Interviewer: The target is a bacterial serine acetyltransferase: MIVIRLYRIGNLLHRKSWFRLAKLVSYLNRFLFAVWLPSSAKIGRNFKLGYGGLGVVIHKDAIIGDNVLIAQNVTIGRNFGDKKVPVIGNDVYVGTGSVIFGEITIGNNVIIGSNTLVNKSIPDNTTVVGNPMKIIQSNRIKKYYELDTKTDPCKKTVLKNH

The starting binder is a nanobody: EVQLVESGGGVVQPGGSLRLSCAASGFTGKPLQEYWYRQAAGIERELIASIDSGGDAYYVDSVKGRFTISRDNSENTMYLQMNSLRAEDTGLYYCATNFHSYSLPEKVWGQGTLVTVSS

Predicted starting complex, target first:
């Protein structure tokens, strides 16, 4: 995916202290693909964006682990007055239209449903939905990418959003 | 190197209480989230309680109202107060923490402490 490849180039430039070029790469992504994916954000391996990241806005100081999929129209941002931003763990799925903000931690193996307001920390192996946010599953075992494609409405949603 | 050591496990009668401790060492920063898990024989390890850096706690329904998670930042120690213990609370109790490394989040586990609830 070109958006992610540009981010990786921009992130490398940022880590080498080529800040102006790194920022240019971020603005190129924004202008061409309507995605704000700053070169300074720290994002792990196998990062995926639904529909090329259309309408995704990620804060410049965000930390995101491995195997994360962010659907379209997701915002990861700072709460007004906070100095820090969300930290997102590994194996996380973020459904379309969700907003994640504040000095909070999203654990590993978390599923965030569509249009969910995430303003509190989420423990590992948890599914949350809604506004206000509600925990609807705990102690999940299978990762979002391991769900059964034949009978799982969540898998149909994930495939549709790609 | 971050290390977690659980203590406080033992044998207790139904209705009794135990206080588990999780001492942390080797930190280069604050933990992001801290957890208690338990594993009964033949069952996968399950989260039972967590506490975030702001002090907000979460409990699964089976322990809510009976267990209390807390943290003493001056001692780098997390606690689990377990009251009104039942036979189904028997198992190996692990602490864990999400620790922020420079570039990526990382989870660290303790070795576990055994809790047995029996007559």
């Amino acid at each position: 995916m070109i958006v992610i490849r540009l981010y990786r180039i921009g992130n490398l430039l940022h880590r080498k202290s080529w800040f102006r070029l790194a920022k240019l790469v971020s603005y190129l992504n924004r202008f061409l693909f309507a995605v704000w994916l700053p070169s300074s954000a720290k994002i792990g391996r196998n990062f995926k964006l639904g529909y090329g990241g259309l309408g995704v806005v990620i804060h410049k100081d965000a930390i995101i682990g491995d195997n994360v999929l962010i659907a379209q129209n997701v915002t990861i941002g700072r709460n007004f007055g906070d100095k820090k931003v969300p930290v997102i763990g590994n194996d996380v799925y973020v459904g379309t239209g969700s907003v994640i903000f504040g000095e909070i931690t999203i654990g590993n193996n978390v599923i965030i449903g569509s249009n969910t307001l995430v303003n509190k920390s989420i423990p590992d192996n948890t599914t949350v939905v809604g506004n206000p946010m509600k925990i609807i599953q705990s102690n999940r075992i299978k990762k979002y990418y391991e769900l059964d494609t034949k009978t799982d409405p969540c898998k149909k949603t994930v495939l549709k959003n790609h | 190197e971050v290390q977690l050591v659980e203590s406080g496990g033992g044998v207790v009668q139904p209705g009794g209480s135990l206080r588990l401790s999780c001492a942390a060492s080797g930190f280069t920063g604050k933990p992001l989230q801290e957890y208690w898990y338990r594993q009964a024989a033949g069952i996968e390890r399950e989260l039972i309680a967590s506490i975030d850096s702001g002090g907000d706690a979460y409990y699964v329904d089976s322990v809510k109202g009976r267990f209390t998670i807390s943290r003493d930042n001056s001692e780098n120690t997390m606690y689990l107060q377990m009251n009104s213990l039942r036979a189904e609370d028997t198992g190996l109790y692990y602490c864990a923490t999400n620790f922020h490394s420079y570039s990526l989040p990382e989870k660290v586990w303790g070795q576990g402490t055994l809790v047995t609830v029996s007559s």

Where do they meet?

Designer: Mostly on target loops. Numbering each chain sequentially, without an antibody scheme, the binder's CDR1, CDR2 and nearby framework gather around target S121, P123 and D124. CDR1 also covers target V87 and T105, while CDR3 reaches target G44, I63, G65 and D124. Every structure and effect on binding here is computed, not measured.

Interviewer: How does the first mutation, L104R, stack up against the start?

Designer: It is predicted to come out ahead. In CDR3, leucine rests against target G44, whereas arginine forms a salt bridge with target D66. That pairing seems to outweigh the like charge of target R45 nearby. L104R is carried forward.

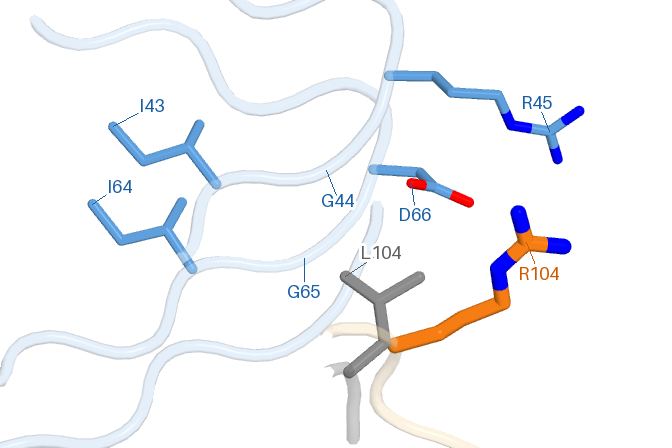
L104R, with the old side chain in gray, the new in orange, and target residues including G44, R45 and D66 in blue. These views use one predicted model apiece and draw its polar contacts as dashes; a bond that most other predictions lack is treated as absent in the text.

Interviewer: True or false: adding Q33T makes the binder weaker.

Designer: True, far weaker in the prediction. This CDR1 glutamine touches target T105 and hydrogen-bonds to the backbone of target I122. With threonine, probably too short for that bond, no reliable pose emerges.

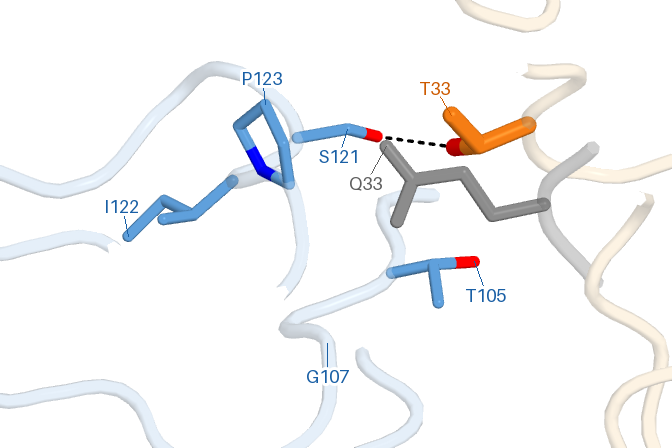
Q33T beside target T105, S121 and I122.

Interviewer: True or false: with Y58S, binding no longer matches the best design so far.

Designer: True, it is expected to bind less well. The CDR2 tyrosine lies against target P123 and I135 and hydrogen-bonds to target S138. Serine makes no lasting contact, and binder L47 loses target P123 too.

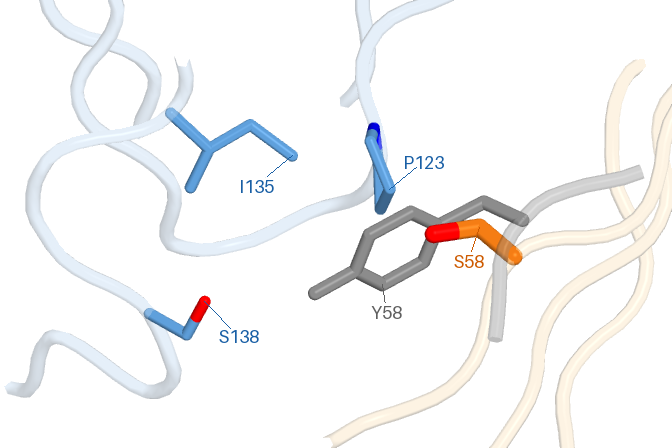
Y58S with target P123, I135 and S138.

Interviewer: Would D52T bind less well than the best design so far?

Designer: Yes, far less well, as modelled. The CDR2 aspartate sits against target S121 and hydrogen-bonds to it. The threonine variant cannot be placed with confidence, which suggests that the bond depends on aspartate's shape or charge.

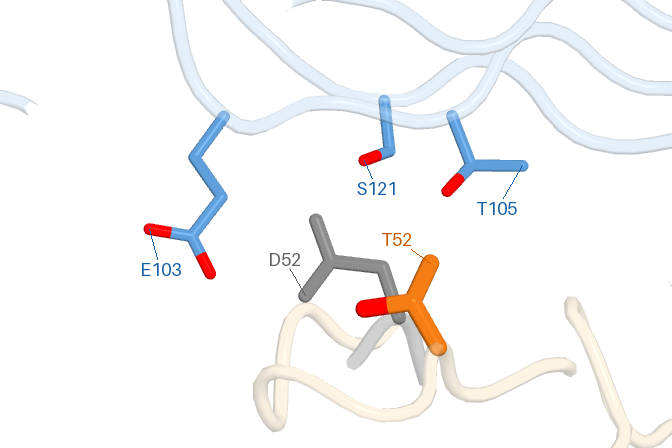
D52T near target E103, T105 and S121.

Interviewer: Is L32Y worth pursuing for binding?

Designer: No, predicted binding is worse. Both CDR1 residues cover target V87 and T105 and keep a backbone hydrogen bond to the latter. Binder Q33 gains a bond to target T105, but binder H100 loses target I63, so the larger ring may unsettle its surroundings.

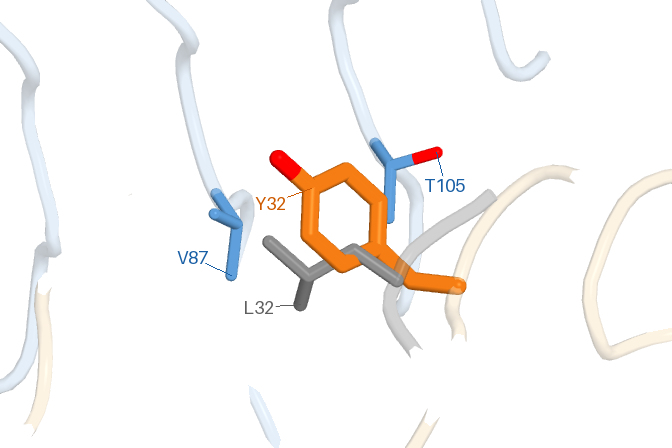
L32Y against target V87 and T105.

Interviewer: Any binding penalty from S50V?

Designer: Yes, a large computed penalty. This CDR2 serine only grazes target P123, yet valine leaves the complex without a dependable pose. The position may need something small or polar.

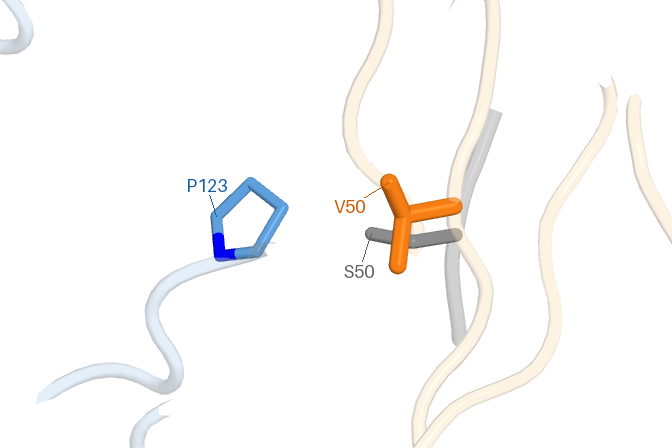
S50V next to target P123.

Interviewer: How does S101A compare with the best design so far?

Designer: Roughly level in predicted binding. Neither residue at this CDR3 position holds a steady contact with the target. Binder E44 picks up target I141 with no evident benefit, and serine stays.

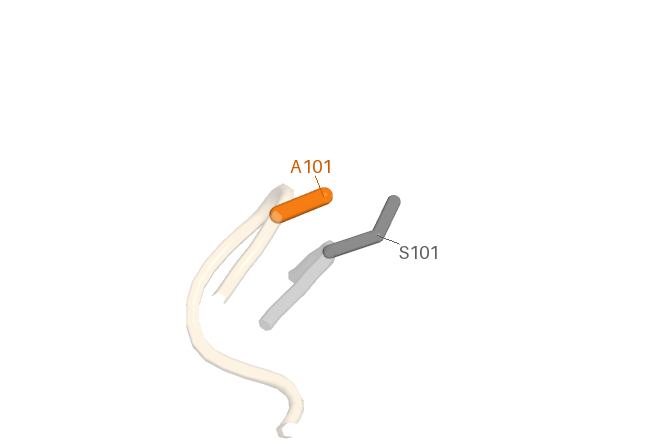
S101A, with no target residue close enough to draw.

Interviewer: True or false: K107L weakens binding.

Designer: True, according to the prediction. The CDR3 lysine forms a salt bridge with target D124, which uncharged leucine merely brushes. The pose shifts, and binder N98 loses its hydrogen bond to the same aspartate, so the charge pair probably helps position the loop.

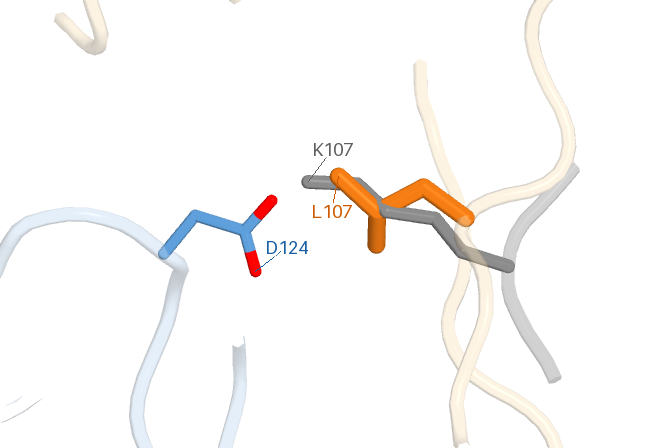
K107L near target D124, with the old binder laid onto the new pose.

Interviewer: True or false: Y35R falls short of the best design so far.

Designer: True, modelled binding is far worse. The CDR1 tyrosine packs against target P123 and D124, hydrogen-bonding to both the backbone and side chain of the aspartate. Arginine yields no trustworthy pose, so a complementary charge apparently cannot replace that fit.

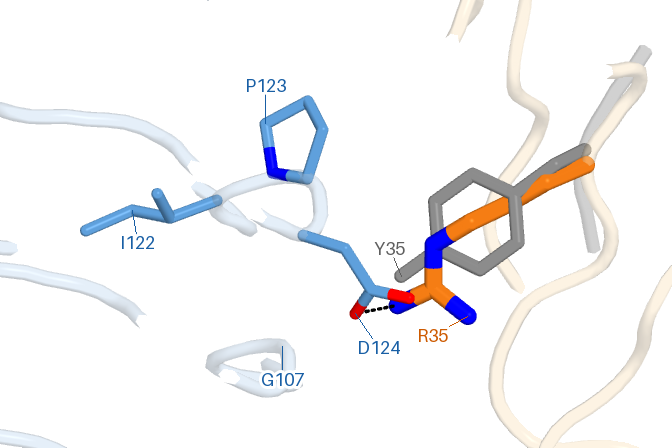
Y35R among target I122, P123 and D124.

Interviewer: Would H100W bind less well?

Designer: No, it is predicted to bind about as well. Both rings rest on target I63 from CDR3, and the larger finds no additional partner. This step leaves the best design so far unchanged.

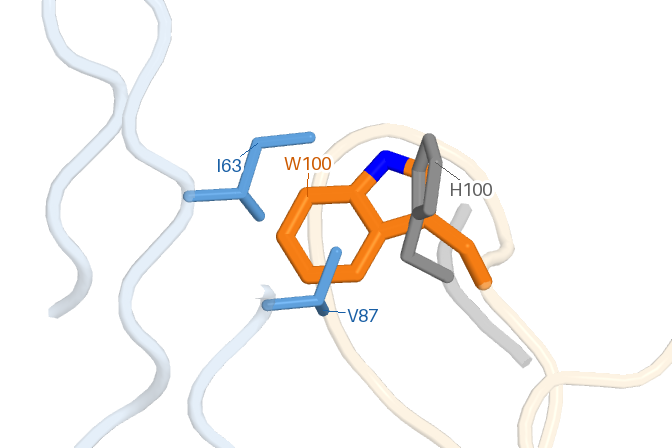
H100W beside target I63 and V87.

Interviewer: Is P105L worth pursuing?

Designer: Yes, it is expected to bind far better. The CDR3 proline touches target G65 and G89, and its backbone hydrogen-bonds to target N90. Leucine lies across target G89, G107 and N108, keeping that bond and adding another to target N108, plausibly because it has the backbone NH that proline lacks. Binder Y102 also gains target R15 and K42, and binder S103 gains target I43. P105L is kept alongside L104R.

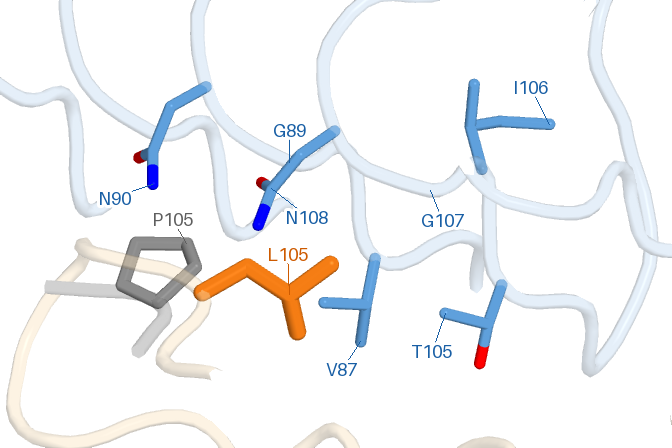
P105L with target G89, N90, G107 and N108.

Interviewer: Any penalty from adding Y102R to L104R/P105L?

Designer: Yes, predicted binding drops. The CDR3 tyrosine leans on target R15 and K42, while arginine finds no stable partner, perhaps repelled by those positive charges. Neighbouring binder S103 also loses its packing against target K42 and I43.

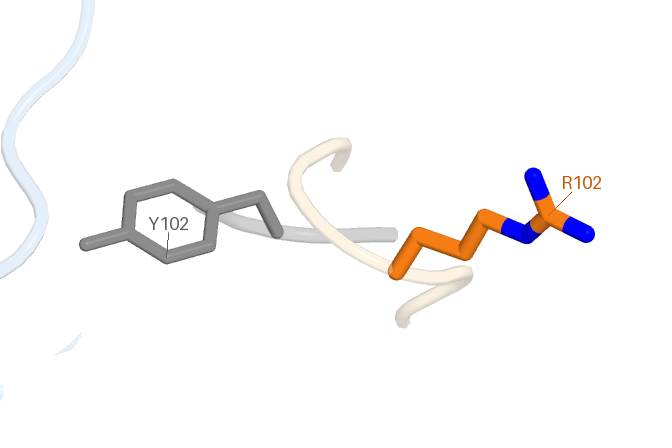
Y102R, with the old binder laid onto the new pose and no target residue close enough to draw.

Interviewer: How does S50E stack up against the best design so far?

Designer: Far behind in the prediction. Glutamate makes fuller contact with target P123 than serine does, but binder Y35 loses both that proline and its bond to the backbone of target D124. Taken with S50V, this suggests that larger residues crowd the tyrosine's site.

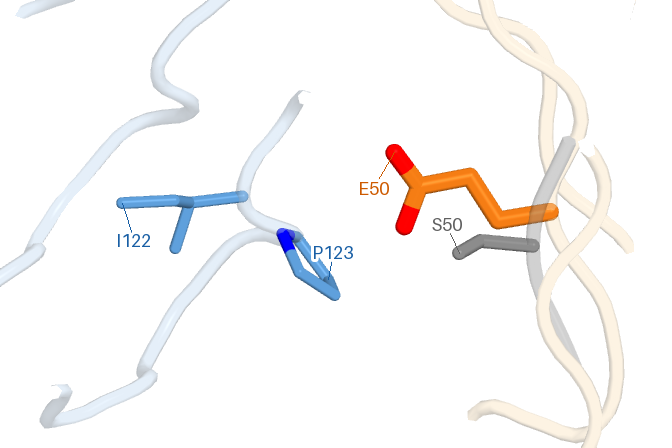
S50E beside target I122 and P123.

Interviewer: True or false: Y58K makes a weaker binder.

Designer: False; computed binding barely shifts. Lysine gives up target I135 and S138, but keeps target P123 and hydrogen-bonds to the backbone of target S121. Unlike serine, it seems long enough to stand in for tyrosine. The mutation is not carried forward.

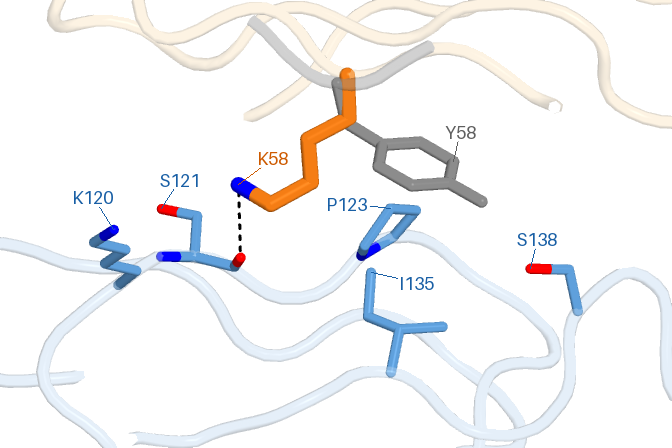
Y58K with target S121, P123, I135 and S138.

Interviewer: True or false: with S103L, the binder no longer binds as well.

Designer: True, it is modelled to bind less well. This CDR3 serine nestles against target K42 and I43, with a backbone-to-backbone bond to target G65. Leucine keeps only the lysine contact, and binder Y102 loses target R15 and K42. Extra bulk probably displaces the loop.

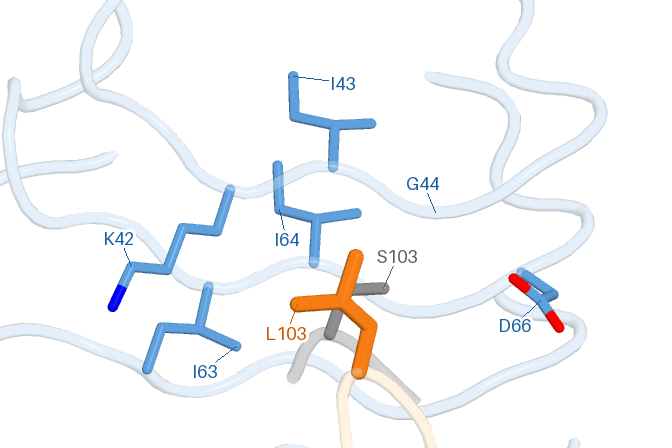
S103L near target K42, I43 and G44.

Interviewer: Would R104K bind less well than the best design so far?

Designer: Yes, that is the prediction. Arginine packs against target D66 and N90 and forms a salt bridge with the aspartate, whereas lysine scarcely reaches either. Their charge is the same, so arginine's length and broad tip likely matter.

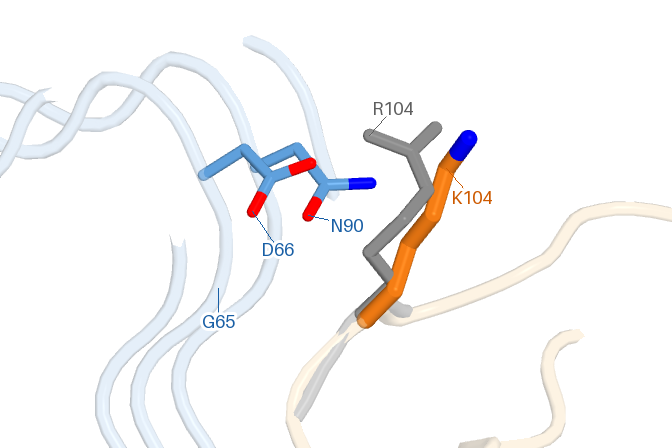
R104K beside target G65, D66 and N90.

Interviewer: Is H100L worth pursuing?

Designer: Yes, predicted binding improves. Leucine rests on target I63, as histidine and tryptophan do. Binder N98 regains its bond to target D124, and binder L105 gains target T105, but other contacts go, including binder Y58's bond to target S138. Leucine may suit the nonpolar spot better, though the contacts do not settle why. H100L is kept.

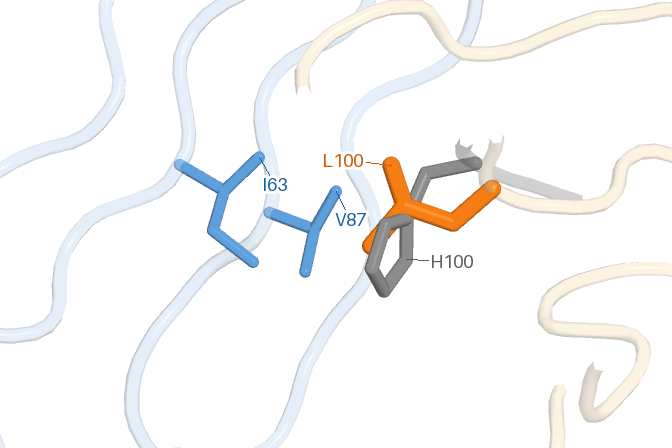
H100L against target I63 and V87.

Interviewer: Any binding penalty from D56L?

Designer: None is predicted, and no bonus either. The CDR2 aspartate skims target K120, while leucine packs against it, perhaps trading a weak charge attraction for nonpolar contact. Aspartate stays.

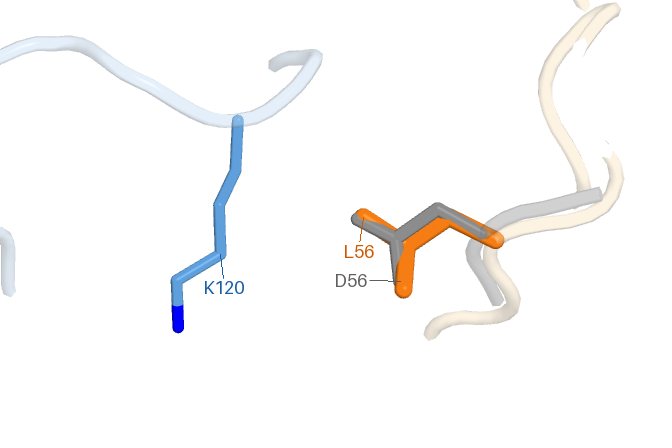
D56L next to target K120.

Interviewer: Which design ranks best overall?

Designer: H100L/L104R/P105L, with a confidently modelled interface and far better predicted binding than the start: EVQLVESGGGVVQPGGSLRLSCAASGFTGKPLQEYWYRQAAGIERELIASIDSGGDAYYVDSVKGRFTISRDNSENTMYLQMNSLRAEDTGLYYCATNFLSYSRLEKVWGQGTLVTVSS

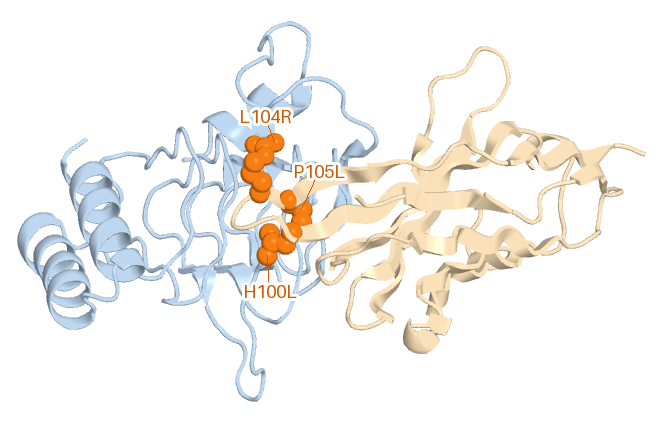
The whole final complex, with the target in pale blue, the binder in pale orange and the side chains of H100L/L104R/P105L as orange spheres.

Interviewer: What does this target want from a binder?

Designer: The predictions favor a closely fitted polar network along target S121 to D124. Binder Q33, Y35 and D52 supply hydrogen bonds there, and binder K107 a salt bridge. Beside them, they favor a small serine at binder position 50, tyrosine or lysine at 58 to reach target P123, and leucine at 32 over target V87 and T105.

In CDR3, they favor leucine at 100 against target I63, arginine at 104 for target D66, and leucine at 105 over target G89, G107 and N108, the largest predicted gain. Binder Y102 and S103 are worth keeping against target K42. The mutations tried at binder positions 56 and 101 make little difference.

They argue against extra bulk at binder positions 32, 50 and 103, arginine at 35 or 102, threonine at 33 or 52, and lysine as a substitute for arginine at 104.